Shaping a nanobody against a DUF6636 protein

The surface this nanobody covers lies mostly on strands near the C-terminus of a DUF6636 domain-containing protein from Bradyrhizobium, where hydrophobic side chains sit among charged and polar ones. All structures here are computed, and each verdict on binding is a prediction from a modeled interface, with nothing measured.

Target: MVCQFYTDNGQGVLRCDIMNMETRPRRPADCDLDYGHAFEMSAKGNAERICTGDTVMDPSLPVLAYGEVWRRAGFTCRSEQAGLTCFNAMQHGFSLARGKQELF

Starting nanobody: QVQLQESGGGLVQAGGSLRLSCAASGSISNINSSGWYRQAPGKEREFVATILSIGIIFYADSVKGRFTISRDNAKNTVYLQMNSLKPEDTAVYYCAVVVSLDDDDDDLERYWGQGTQVTVSS

Here is the predicted structure of the unmutated complex.
């Protein structure tokens, strides 16, 4: 998994891609691009699986050992044996593993 | 619709312990997370602890090592064990759950309990 932090109109945004999934979700009718691999959240908003054809090209997160935590601009990501969990200061976020991707 | 009922609050001396419970009922088939938040007078509501459906747990730094979140899935109940309580822990404690409204987790809804008062005297 690769993640990029960037700023959009002064608000922090975290984007993470998971390329190796056991099961892909059903593509929404209004999405003409690749769907399933990309997850995004703003610093205070809900996390979403987004409709996009690109991938993270310039990751901001280093490779984390299990139990290691990365923090930036109110975002927190923690590496687990199964995958990566990221959330914002409002505790909205996503948990990304090969077997399941879950928004919270 | 989801209803949440907190219990277990009260008055305790500093250094003491309390255990909060939050029972969920209603349309509860897809709870993605359960957690505890608190709000002291004149302050914004702050995060305390959360447990994800997959078992991953997070704590606020201010309570780490003193508070323990757990759940009983058979009873749809989440607990907060609060040890080594401090006057700074005085607040109304709210439980909250996040429910997925569809199988794709594209539509989430957050529900809150009415809150239970915890008062820690010095």
């Amino acid at each position: 998994m690769v993640c990029q932090f960037y700023t959009d109109n002064g608000q922090g945004v975290l984007r993470c891609d998971i390329m190796n999934m056991e099961t892909r979700p059903r593509r929404p009718a209004d999405c003409d691009l690749d769907y399933g691999h990309a997850f995004e959240m703003s610093a205070k908003g809900n996390a979403e699986r987004i409709c996009t054809g690109d991938t993270v090209m310039d990751p901001s997160l280093p490779v984390l050992a299990y139990g290691e935590v990365w923090r930036r601009a109110g975002f927190t990501c923690r590496s687990e044996q199964a995958g990566l969990t990221c959330f914002n200061a409002m505790q909205h976020g996503f948990s990304l593993a090969r077997g399941k991707q879950e928004l919270f | 619709q989801v209803q949440l009922q907190e219990s277990g609050g009260g008055l305790v001396q500093a250094g003491g312990s309390l255990r909060l419970s939050c029972a969920a009922s209603g349309s509860i088939s897809n709870i993605n997370s359960s957690g505890w938040y608190r709000q002291a007078p004149g302050k914004e509501r702050e995060f305390v602890a959360t447990i994800l459906s997959i078992g991953i747990i997070f704590y606020a730094d201010s309570v780490k090592g003193r508070f323990t979140i757990s759940r009983d899935n058979a009873k749809n109940t989440v607990y907060l064990q609060m040890n080594s309580l401090k006057p700074e822990d005085t607040a109304v404690y709210y439980c909250a759950v996040v429910v997925s409204l569809d199988d794709d987790d594209d539509d989430l809804e957050r529900y809150w309990g009415q809150g239970t008062q915890v008062t820690v005297s010095s």

Numbering runs sequentially along each chain, without an antibody scheme, and mutations are always in the binder. Initially, the binder's Leu52, Val98 and Leu108 gather around target Phe104, while its Phe58 rests on target Arg78, Thr85 and Phe87. Each variant is built from the running best and compared with it.

With L108N, predicted binding is reduced. In CDR3, Leu108 lies against target Leu103 and Phe104, and with asparagine the complex cannot be placed reliably. A polar amide is probably a poor substitute for that hydrophobic cover in this setting.

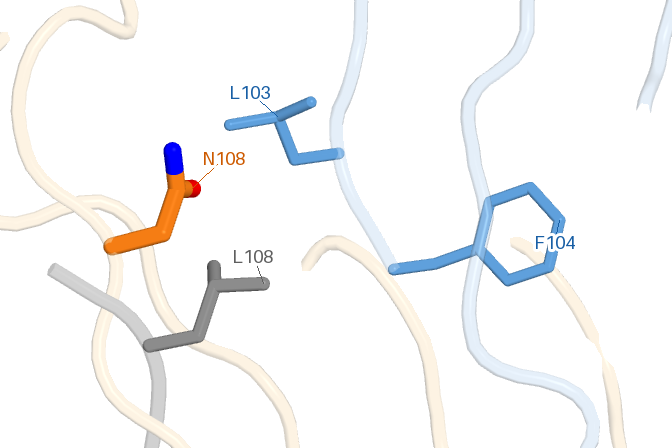
Close-up of L108N by target Leu103 and Phe104, with the old side chain gray, the new one orange and target residues blue. In every panel, a dashed line is a polar contact in that particular model; the text counts only contacts that most of the models share.

V98I is predicted to be helpful and joins the running best. This CDR3 position touches target Phe104 before and after, and isoleucine's extra carbon may fill the space beside the ring better. Binder Arg110 also gains a hydrogen bond to the backbone of target Met90.

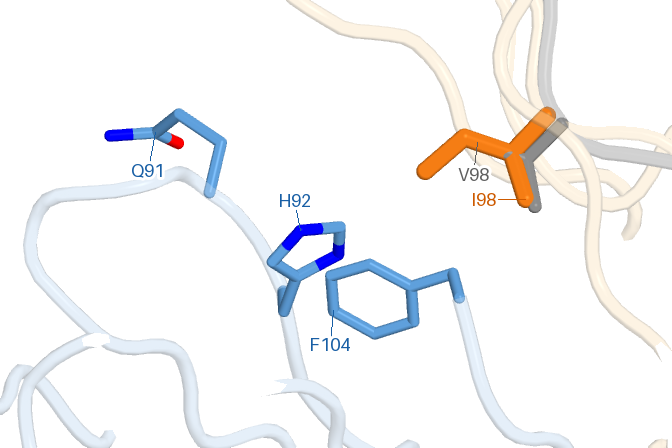
Close-up of V98I with target Gln91, His92 and Phe104.

L108N, now on the Ile98 background, scores far below the running best. Leucine's contacts with target Leu103 and Phe104 again give way to an uncertain arrangement, so the larger residue at 98 does not appear to compensate.

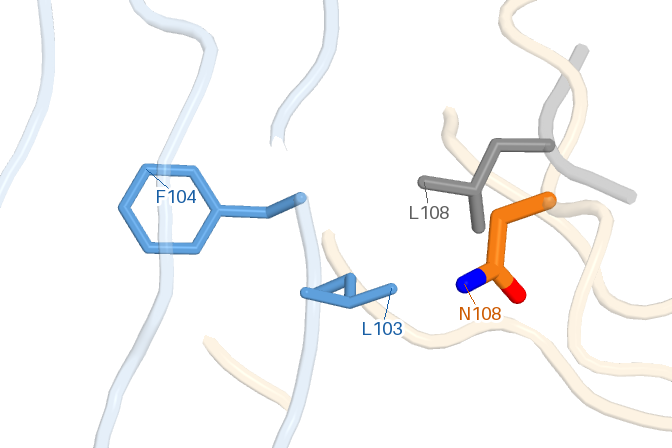
Close-up of L108N with target Leu103 and Phe104.

For N32K+I56R+I57L+D105S, predicted binding is greatly reduced. Binder Asn32 and Asp105 both hydrogen-bond to the backbone of target Leu103, while in CDR2 Ile56 touches target Glu80 and the Ile57 backbone bonds to target Arg78. The variant has no dependable placement, and no single mutation can be blamed.

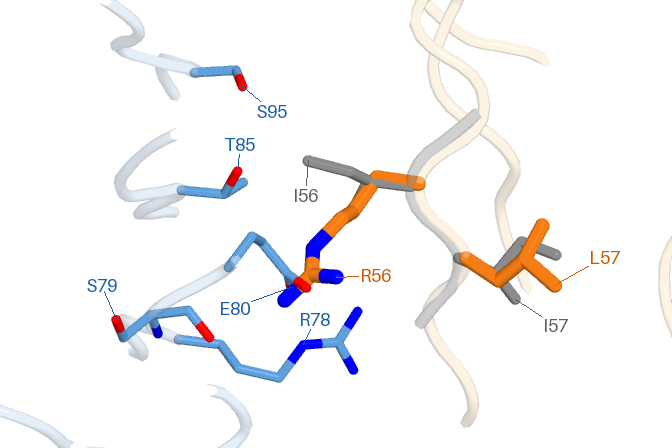
Close-up of I56R+I57L, laid onto the earlier pose, with target Arg78, Glu80 and Thr85.

S33A is predicted to be harmful. In CDR1, Ser33 only grazes target Phe104, whereas alanine settles against it. That looks like a gain, so the contacts do not explain the result.

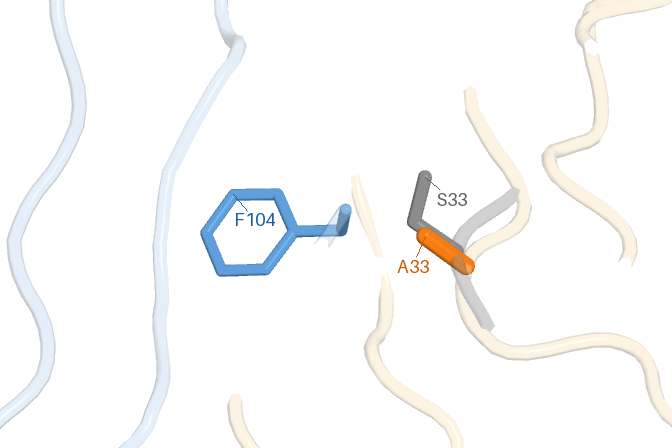
Close-up of S33A with target Phe104.

R110L sharply reduces predicted binding. Leucine cannot supply the side-chain hydrogen bond that Arg110, in CDR3, gives to the backbone of target Met90. The model finds no convincing alternative, suggesting that the present arrangement relies on arginine.

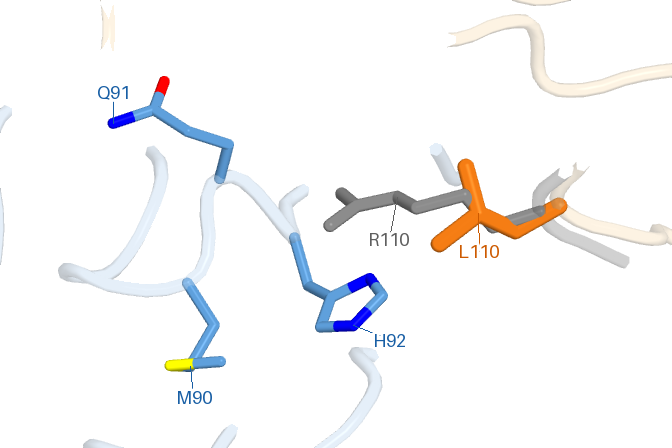
Close-up of R110L, laid onto the earlier pose, with target Met90, Gln91 and His92.

D107K+L108N scores far below the running best. Binder Asp107 has no lasting target contact, and Leu108 covers target Leu103 and Phe104. The variant's position is unresolved. L108N alone does similar damage, so little can be learned about the charge reversal.

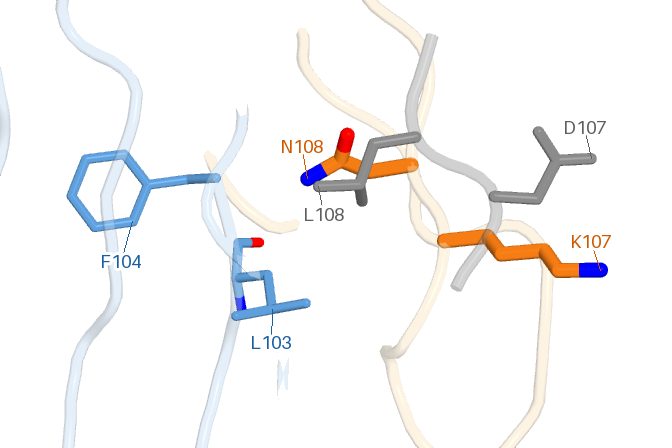
Close-up of D107K+L108N with target Leu103 and Phe104.

L52W+S53D+I98A+L108I is predicted to be very harmful. It reshapes binder positions 52, 98 and 108 around target Phe104, and replaces Ser53, a hydrogen-bond partner of target Glu102, with an acid. Poor fit or charge repulsion could explain why no clear pose emerges.

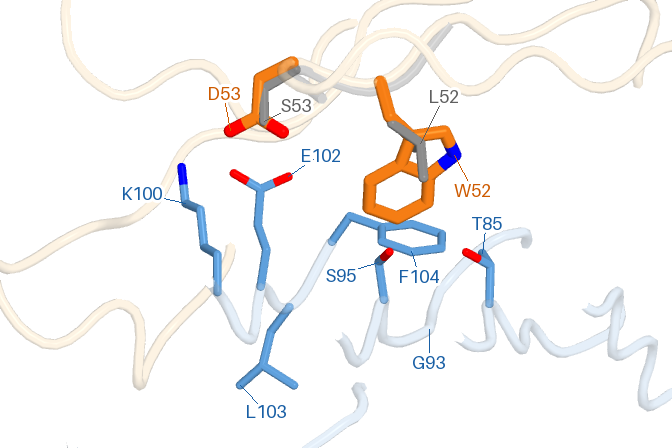
Close-up of L52W+S53D, laid onto the earlier pose, with target Lys100, Glu102 and Phe104.

With I54T+R110D, predicted binding is strongly reduced. In CDR2, Ile54 merely brushes target Ser95, Lys100 and Glu102, while aspartate at 110 cannot donate arginine's hydrogen bond to target Met90. That loss is the likelier cause of the unsettled complex, though it is not isolated.

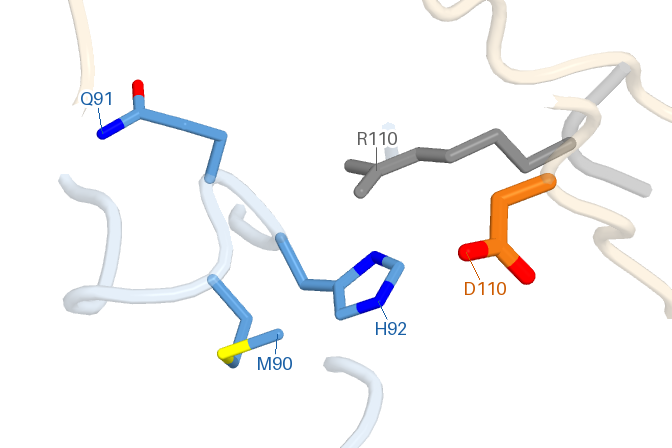
Close-up of R110D with target Met90, Gln91 and His92.

I54V+I56W also scores far below the running best. It trims the peripheral Ile54 and puts a large ring where Ile56 meets target Glu80. Tryptophan may be too bulky, but the modeled placement is too doubtful to tell.

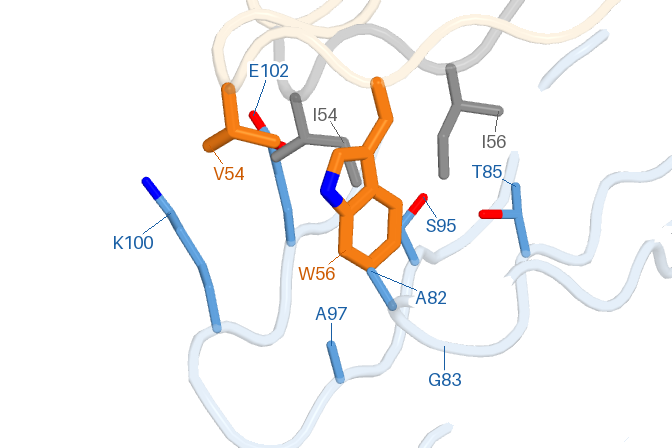
Close-up of I54V+I56W with target Thr85, Ser95, Lys100 and Glu102.

F58M+D105Y greatly reduces predicted binding. It removes the CDR2 ring lying across target Arg78, Thr85 and Phe87, along with the aspartate bonded to the backbone of target Leu103. No trustworthy pose remains, and either change could be responsible.

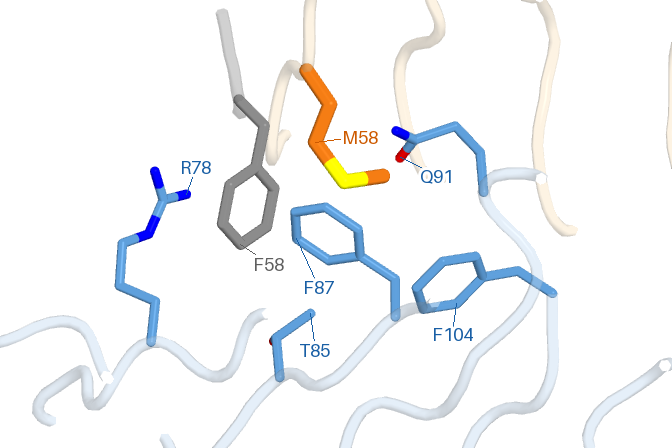
Close-up of F58M with target Arg78, Thr85 and Phe87.

N32K+D105G+D107N+R110L is predicted to be severely harmful. It replaces the binder residues that hydrogen-bond to the backbones of target Leu103 and Met90, and the new contacts cannot be read reliably. R110L is damaging enough alone to account for this.

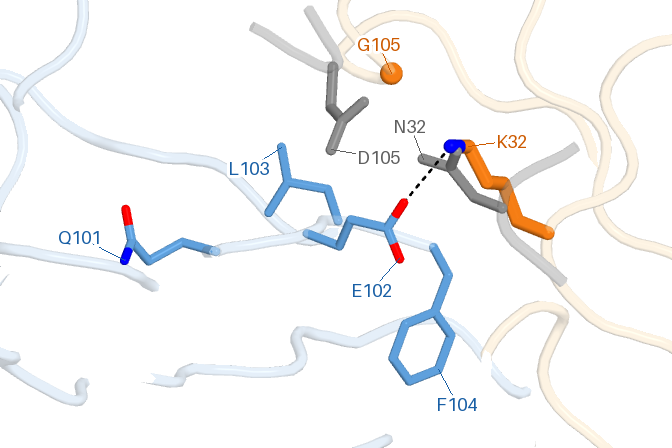
Close-up of N32K+D105G with target Glu102, Leu103 and Phe104.

With N32K+S33A+L108N+R110L, predicted binding is improved, and all four mutations enter the running best. Binder Lys32 keeps asparagine's contacts with target Glu102 and Phe104 and adds a salt bridge to the glutamate. Ala33 now meets target Gln91, and Leu110 lies against target Met90, a natural hydrophobic partner. Asn108 still touches target Phe104, while its backbone bonds to target Asn46.

The interface shifts elsewhere too. The backbone of binder Gly35 bonds to target Gln91, and framework Tyr37 rests on target Ala89 and bonds to its backbone. Binder Phe47, Ser53 and Ile56 lose their respective contacts with target Gln91, Glu102 and Glu80. S33A, L108N and R110L each score poorly alone, so the gain seems to come from a reseated binder in which the mutations suit one another.

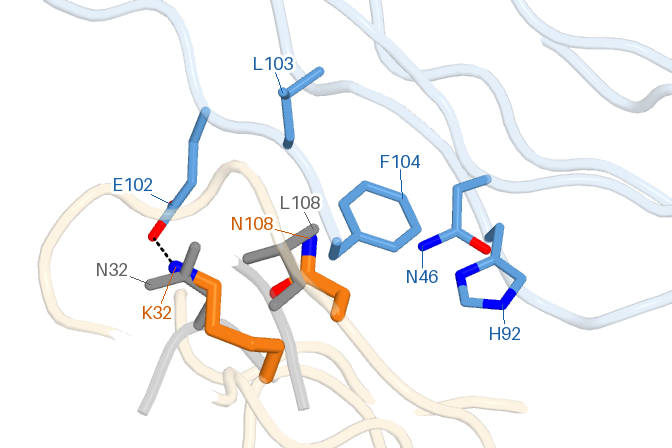
Close-up of N32K+L108N with target Asn46, Glu102, Leu103 and Phe104.

I54L+D105I leaves predicted binding essentially unchanged and is not kept. Leu54 skims target Ser95 and Glu102 just as isoleucine does. Ile105 removes a negative charge near target Glu102 but finds no stable partner. Binder Asp106 and Asn108 gain contacts with target Leu103, without net benefit.

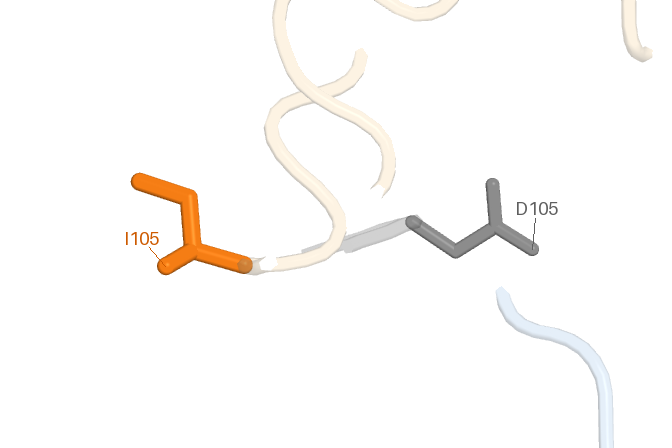
Close-up of D105I, with the earlier binder laid onto the new pose and no target residue near enough to draw.

I54S+D105G scores above the running best and replaces it. Ser54 has no persistent target contact, Gly105 lightly touches target Leu103, and binder Lys32 gains a hydrogen bond to that leucine's backbone. Relieving repulsion from target Glu102 may help, but the previous variant does that too. Glycine's flexibility or a less hydrophobic position 54 may therefore matter, and the two cannot be separated.

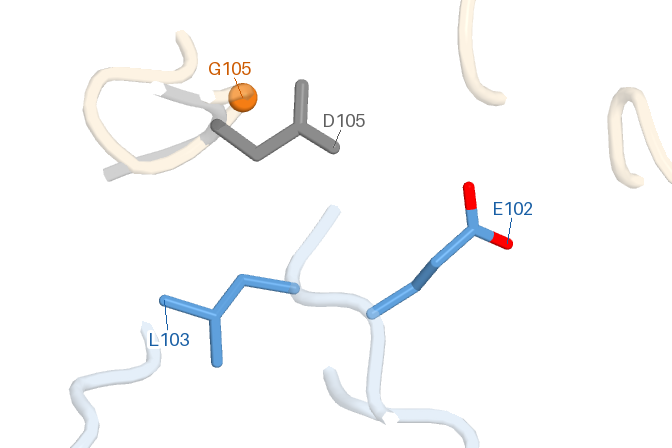
Close-up of D105G with target Glu102 and Leu103.

F58M+L110Y is predicted to be harmful. Met58 retains phenylalanine's contacts with target Thr76, Arg78, Thr85 and Phe87. Tyr110 leaves target Met90 for Gln91, His92 and Phe104, hydrogen-bonding to the last two. However, binder Ala33 and Gly35 lose their contacts with target Gln91, and binder Tyr37 loses its bond to target Ala89. These losses may outweigh the new contacts.

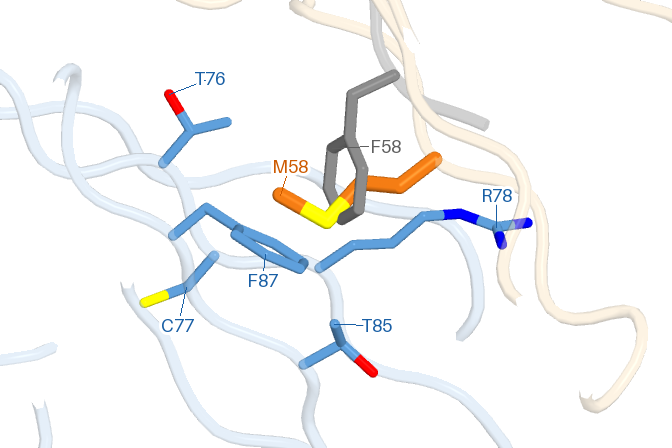
Close-up of F58M with target Thr76, Arg78, Thr85 and Phe87.

For G35Y+L110I, predicted binding is heavily reduced. The backbone of binder Gly35 bonds to target Gln91, and Leu110 sits against target Met90. Tyrosine could crowd that close approach, or isoleucine could fit less well, but the variant's pose is too uncertain to decide.

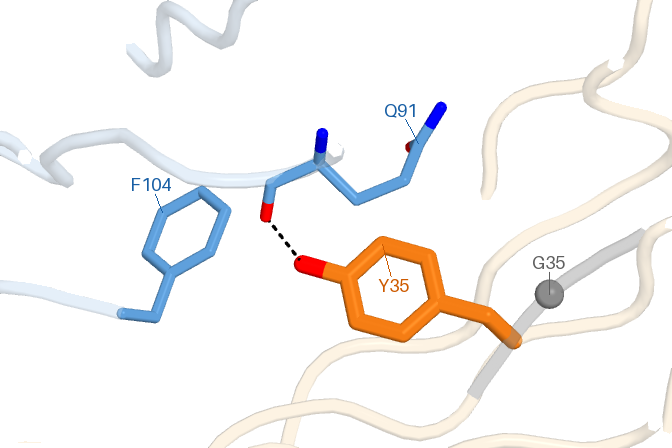
Close-up of G35Y with target Gln91 and Phe104.

The best design overall carries N32K+S33A+I54S+V98I+D105G+L108N+R110L. Its predicted binding is far better than the start's, with moderate confidence in the modeled interface.

Final nanobody: QVQLQESGGGLVQAGGSLRLSCAASGSISNIKASGWYRQAPGKEREFVATILSSGIIFYADSVKGRFTISRDNAKNTVYLQMNSLKPEDTAVYYCAVIVSLDDDGDDNELYWGQGTQVTVSS

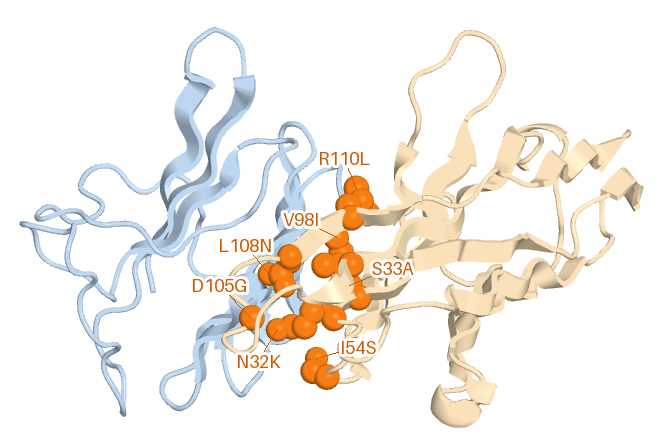
The final complex, with the target pale blue, the binder pale orange and side chains that differ from the start as orange spheres.

Against this target, the predictions favor hydrophobic cover for its Phe104, supplied by binder Leu52 and Ile98, and a lysine at 32 that pairs with target Glu102 and bonds to the Leu103 backbone. Target Gln91 is another hub, met by the small binder residues Ala33 and Gly35, the hydrogen-bonding Tyr37 and Thr50, and the Ala96 backbone. The favored design also keeps aromatic Phe58 across target Thr76, Arg78, Thr85 and Phe87, Leu110 against target Met90, and framework Asp61 paired with target Arg71. Small residues suit binder positions 54 and 105 as a pair.

The predictions argue against added bulk at binder positions 35, 52 and 56, and against acids near target Glu102, although those changes are only tested in combinations. They also warn against introducing Ala33, Asn108 or Leu110 singly, since these are favored only as a group with Lys32.